The binder covers a surface of a YciI family protein from Mycobacteriales made up of a short helix, neighbouring loops and strands, and an arginine-rich stretch near the C terminus. All complexes here are computer models, and every binding outcome is a prediction drawn from them, not a measurement.

Target: MNWYLVLRHDPHPITVDDPLLGQHLTWMRAQHGHGTIVMSGPARDRSTGLYVVRAHSRDDAARVAAEDPLAAHRQARIEIIEWEVHQILGTGPFDVESLRAMGVRRSRPRQGRRR

Starting binder: MTREELKEKAIDYLLGFMADVYAEVGGTLEQQYNAAVDALKSEDEIPGLSKEEGKELIKIVDSFTEEEKEEVRKEFEDWLKQ

Predicted structure:
Amino acid sequence: MNWYLVLRHDPHPITVDDPLLGQHLTWMRAQHGHGTIVMSGPARDRSTGLYVVRAHSRDDAARVAAEDPLAAHRQARIEIIEWEVHQILGTGPFDVESLRAMGVRRSRPRQGRRR
Amino acid sequence: MTREELKEKAIDYLLGFMADVYAEVGGTLEQQYNAAVDALKSEDEIPGLSKEEGKELIKIVDSFTEEEKEEVRKEFEDWLKQ
């Protein structure tokens, strides 16, 4: 099982009323639920969607990327980089306050609220 | 699942989708809420719910009063300010 960094380069920003937005978000939630995509988010300038795919091959990662509604229904350019993940959070201990000090934002409301 | 539990789960999903909309496009609280409802309705199957429970959850969201919608938007706004 390999790690693939996928960059979806969008031809133009998506708007809040585009029906593809909801389709992309529900597709992404399903990929996280299956463990196929382990992290995701937009670039801060919103030109690019970034996500990490776990797959057996580059061709498998490419098939996942092609199913993204923002790729399937728009002229997006897909870049795939096979990535060897060496370190996560460096070498020190961490907690929520340490992550905030490093500029890592909270992922969603109510996270960790339930059991 | 009780109606109360479904309502709480609906709010959890809406808040999560509102955060996603905010990250992807920004927008106003009202736009984020409306887009979150659309995303929730785009799901074929809601994880952890039967098909019947998913339909009931959508009915609950559609029945929200303006006060209930405002409470969700306020909770999201408060989360953003942290």

Each trial mutates the binder and is compared with the template, the best design so far.

How does V21A+Q31S+E75K change predicted affinity for the target?

Result: It probably lowers it. In the template, V21 rests against target L21, Q31 against target V16, and E75 forms a salt bridge with target R110. The variant has no reliable pose, but shortening two side chains and facing an arginine with lysine could each contribute.

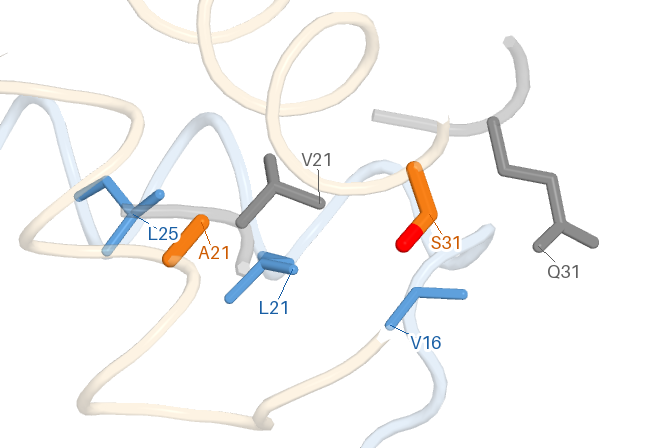
V21A and Q31S near target V16, L21 and L25, with old side chains gray, new ones orange and target residues blue. Here and below, any dashes link polar atoms that lie close in one sampled model; some don't hold up in repeat predictions, and the text doesn't count them.

Is Y22L+A39F+W79M likely to be harmful to binding?

Result: Yes, it is predicted to be harmful. The template's Y22 makes a backbone hydrogen bond with target R46, A39 lies against target G22, and W79 covers target R106, R108 and P109. The new pose is uncertain. Phenylalanine may crowd the target helix, and methionine lacks tryptophan's broad face.

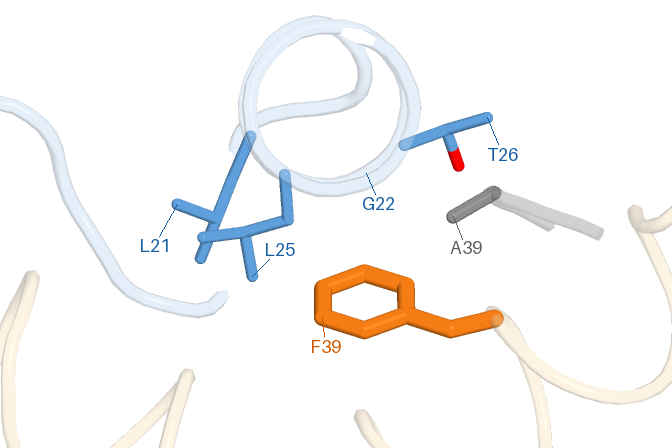
A39F beside target L21, G22, L25 and T26.

Which direction does predicted affinity move with D12E+A39N?

Result: Downward. D12 pairs with target R110 in the template, and glutamate keeps that charge while lengthening its reach. Asparagine adds polar bulk opposite target G22. Either might disturb the fit, though the variant cannot be placed dependably enough to tell.

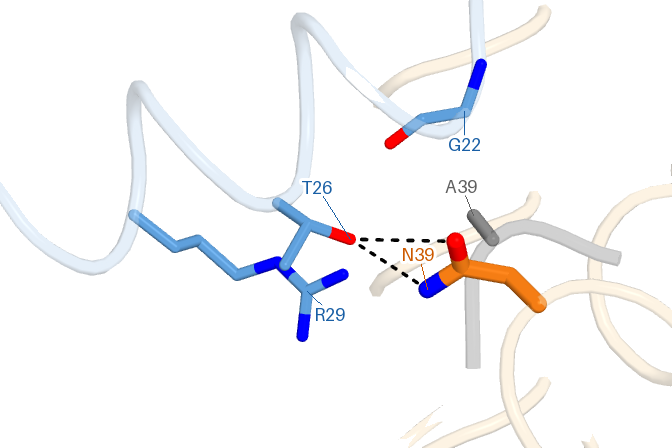
A39N with target G22, T26 and R29.

How does A35V+E43M change modelled affinity?

Result: It probably raises it. On binder helix 2, A35 only grazes target V16, whereas valine packs against target L21. Methionine keeps loop position 43 against target T26 while removing a charge. Binder V21 switches from target L21 to L25, binder Y22 loses its bond to target R46, and binder A23 leaves target P42. Better nonpolar packing plausibly outweighs those losses. Both mutations enter the template.

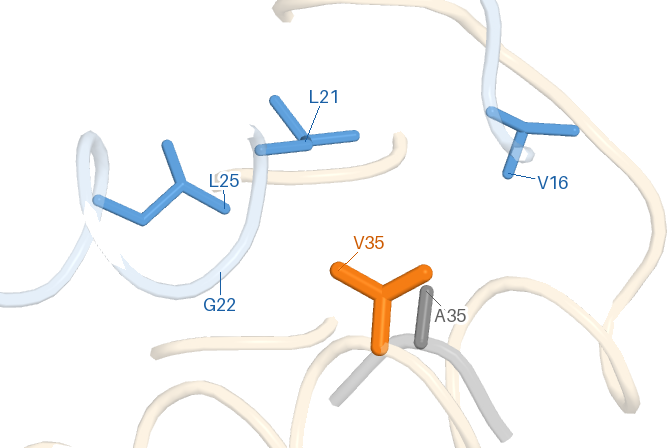
A35V among target V16, L21, G22 and L25.

Is A23E+A39V+E75Y likely to harm binding?

Result: Yes, the predicted harm is large. The template's A23 makes a backbone hydrogen bond with target R46, and A39 has one with target T26 as well as touching G22. No trustworthy pose emerges. Enlarging these alanines may obstruct a close approach, and tyrosine cannot replace E75's salt bridge to target R110.

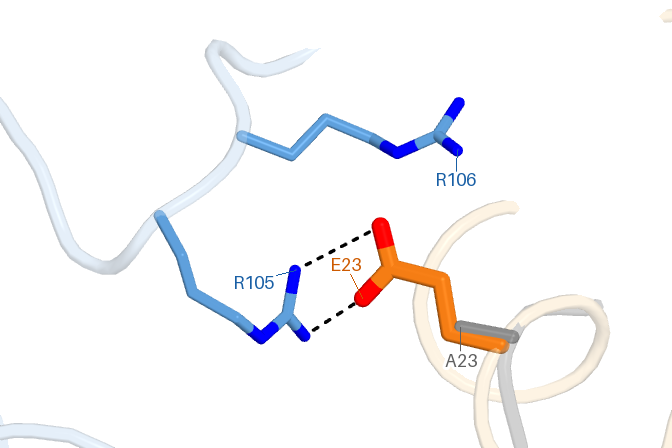
A23E near target R105 and R106.

Which way does predicted affinity move with I11E+V21W+Q31Y?

Result: Sharply downward. In the template, I11, V21 and Q31 pack against target R110, L25 and V16, respectively. The variant's placement is unreliable, but two new aromatic rings may be too bulky, and glutamate gives up isoleucine's nonpolar surface.

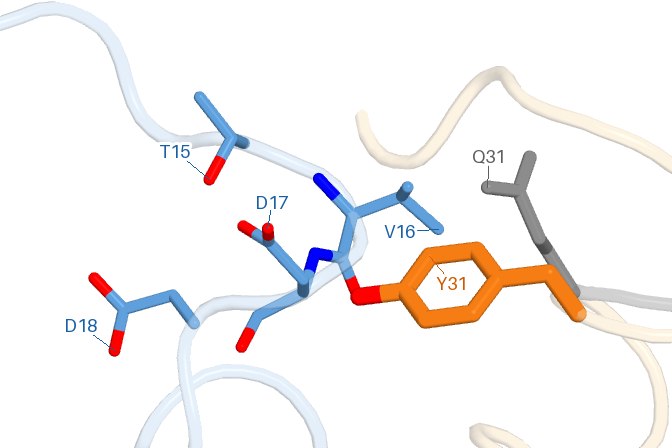
Q31Y, with the variant laid onto the earlier design's pose, near target T15, V16, D17 and D18.

How does Y13L+G16D+D38H change predicted affinity?

Result: It probably raises it. On binder helix 1, G16 offers only a backbone hydrogen bond to target R108, while aspartate packs against that arginine and forms salt bridges with both it and target R29. Leucine at 13 barely reaches R29, where tyrosine packed. H38 meets target Q23, whereas D38 had no lasting contact, and binder V21 loses target L25. The new charge pairing is the likeliest explanation, though it is not tested alone. All three mutations are carried forward.

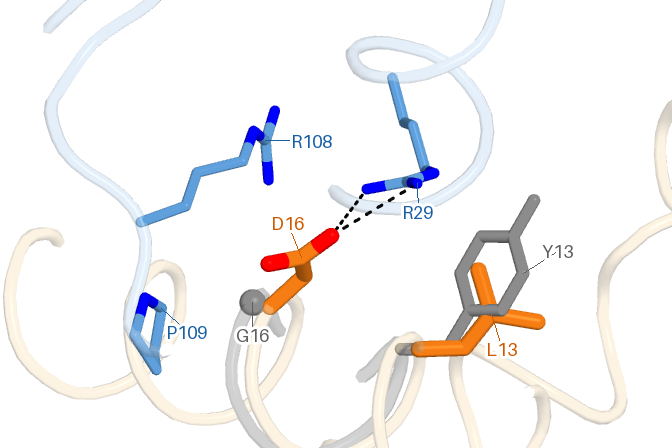
G16D and Y13L with target R29, R108 and P109.

Is Y22E+L29P+K59E likely to be harmful to binding?

Result: No, it is predicted to be about neutral. None of these binder positions holds a steady target contact in the template, and afterward only E22 brushes target R105. Binder E75 loses a salt bridge to target R113 with little apparent cost. The template stays as it is.

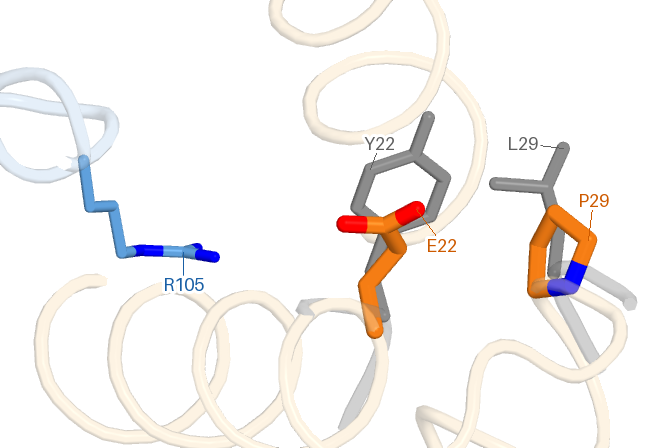
Y22E and L29P, shown with target R105.

Which direction does modelled affinity move with F17S+A39G+E75I?

Result: Steeply downward. F17 spans target L25, T26 and R29, but serine only skims T26. Glycine at 39 keeps the backbone bond to target T26 and loses the packing on G22. Isoleucine forfeits E75's salt bridges to target R110 and R113. The binder shifts, so that its E8, I11 and D12 all leave target R110. New contacts, including binder D20 with target R29, apparently cannot compensate.

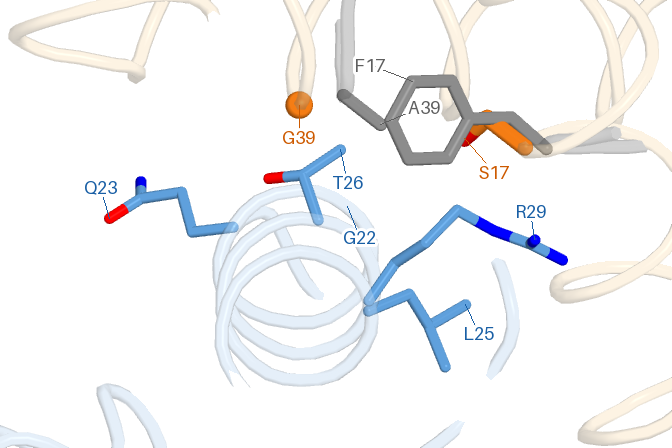
A39G and F17S against target G22, Q23, L25, T26 and R29.

How does E8D+L15A+Q31Y change predicted affinity?

Result: It probably lowers it greatly. The template's E8 pairs with target R110, L15 rests on target P109 and R110, and Q31 meets target V16. With no dependable pose, the cause is conjecture: shorter side chains may fall short of R110, or tyrosine may fit poorly beside V16.

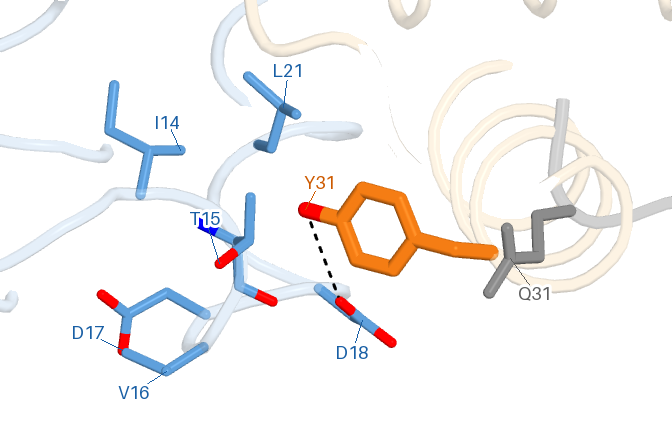
Q31Y near target I14, T15, V16, D17, D18 and L21.

Is V25I+Q31Y+H38Q likely to hurt binding?

Result: Yes, severely, by prediction. In the template, V25 nestles among target I14, T15, V16 and L21, while H38 touches target Q23. The variant's pose is unresolved, but isoleucine could overfill that cluster. Q31Y again accompanies a large drop, making it a suspect, although it always comes with other mutations.

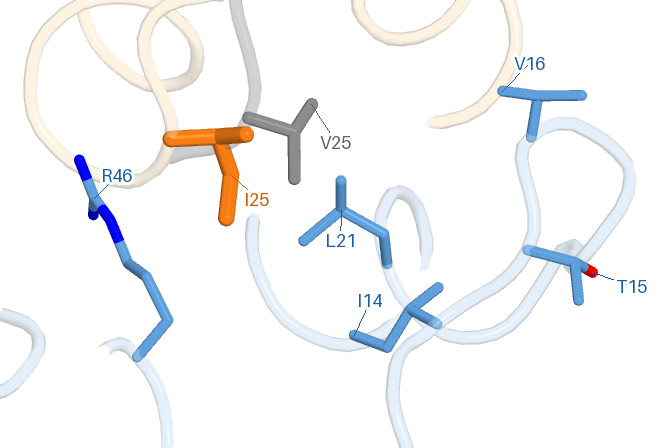
V25I among target I14, T15, V16, L21 and R46.

Which direction does predicted affinity move with K9I+Y22E+Q32K?

Result: Upward. None of the three positions touches the target steadily, before or after, and the contact gained lies elsewhere, between binder V35 and target V16. The contacts do not really explain the improvement. A more negative binder might suit this arginine-rich surface, but Y22E also appears in the earlier neutral trial. The template takes on all three.

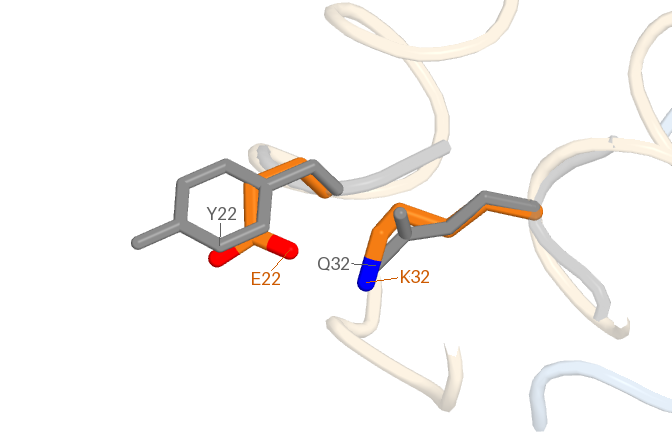
Y22E and Q32K, with no target residue close enough to be drawn.

How does H38N+E45S+K51P change modelled affinity?

Result: It probably leaves it about unchanged. H38 now only brushes target P19, G22 and Q23, and asparagine lets go of them. Binder positions 45 and 51 have no steady contact in either design, while binder E8 gains a salt bridge to target R113. Histidine at 38 therefore seems dispensable. The template is kept.

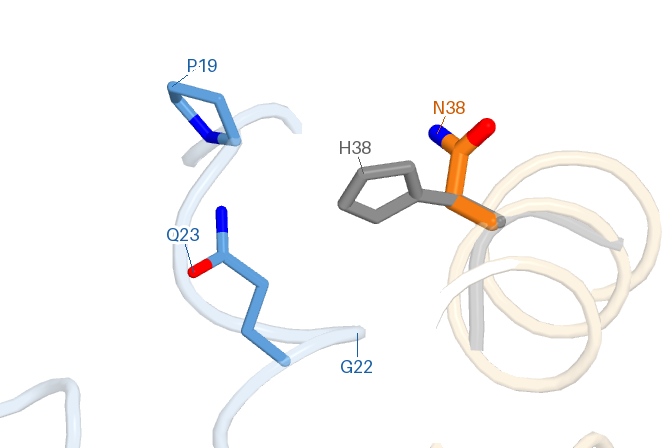
H38N near target P19, G22 and Q23.

Is E8K+E24N+A39P likely to be harmful to binding?

Result: Yes, it is predicted to be very harmful. The template's E8 pairs with target R110 and R114, E24 makes a backbone hydrogen bond with target R46, and A39 lies against target G22 and T26. No credible pose is found. Lysine may repel the arginines, and proline may distort binder helix 2.

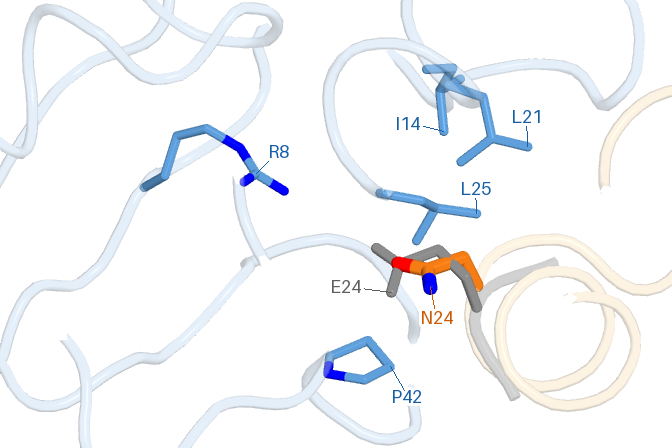
E24N with target R8, I14, L21, L25 and P42.

Which way does predicted affinity move with H38S+M43L+F76L?

Result: Far downward. Serine drops H38's faint contacts, and leucine at 43 still packs against target T26. On binder helix 4, however, leucine loses F76's contact with target P109. Binder D12 switches from target R110 to R108, binder L15 leaves R110, and binder D16 loses its backbone bond to R108. Losing the aromatic ring may loosen the hold on this whole loop, though F76L is not isolated.

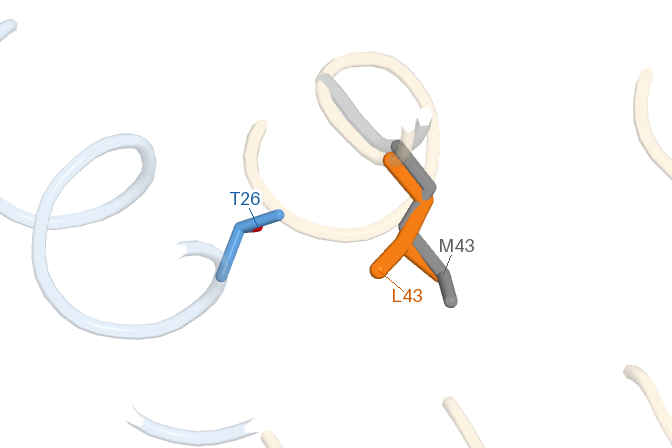
M43L beside target T26.

How does A19E+A23W change predicted affinity?

Result: It probably lowers it. A19 sits against target P109, whereas glutamate packs and forms a salt bridge with target R105. Tryptophan at 23 keeps the backbone bond to target R46 and also leans on R105. Meanwhile binder E8 trades target R110 for R113, binder I11 leaves R110, and binder L15 leaves P109. The contacts with R105 seem a poor exchange for those with P109 and R110.

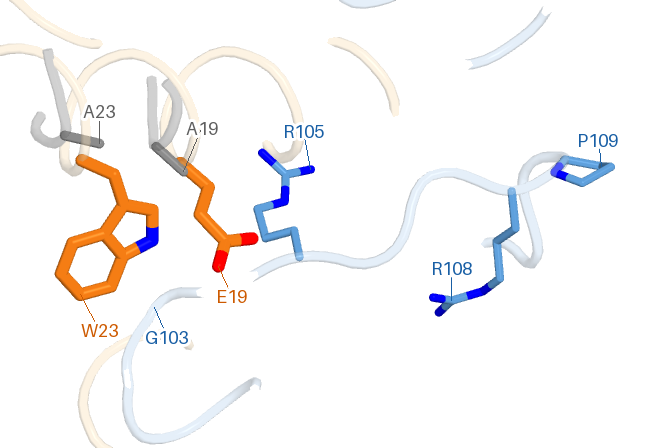
A23W and A19E near target G103, R105, R108 and P109.

The best design overall combines A35V+E43M, Y13L+G16D+D38H and K9I+Y22E+Q32K. It is predicted to bind far better than the starting binder, and its interface is modelled with confidence.

Final binder: MTREELKEIAIDLLLDFMADVEAEVGGTLEQKYNVAVHALKSMDEIPGLSKEEGKELIKIVDSFTEEEKEEVRKEFEDWLKQ

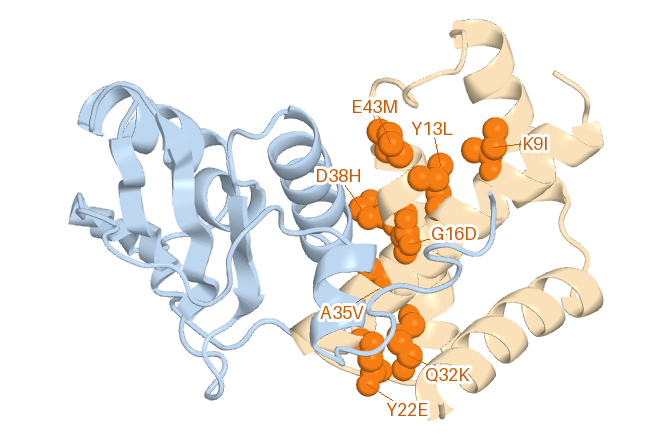
The whole final complex, with the target pale blue, the binder pale orange and side chains that differ from the start as orange spheres.

What does this target want from a binder? The predictions favor acidic side chains facing its arginines: binder E8 and D12 with target R110 and R114, D16 with R29 and R108, D20 with R108, and E75 with R110 and R113. They also favor nonpolar cover for the target's R106 to R110 stretch, supplied by binder I11, L15, A19 and the aromatic F76 and W79.

Across the rest of the site, the models favor aromatic binder F17 over target L25, T26 and R29, compact V25 and V35 against target V16 and L21, Q31 beside target V16, and M43 on target T26. Alanine appears best at binder 39, close to target G22, since every trial that replaces it does worse. Binder A23 and E24 hold target R46 through backbone hydrogen bonds.

The predictions argue against removing or reversing the negative charge at binder 8 and 75, shrinking 15, 17, 76 or 79, and adding bulk at 19, 21, 23, 25 or 31. Because the mutations come in groups, each warning is an inference about its position.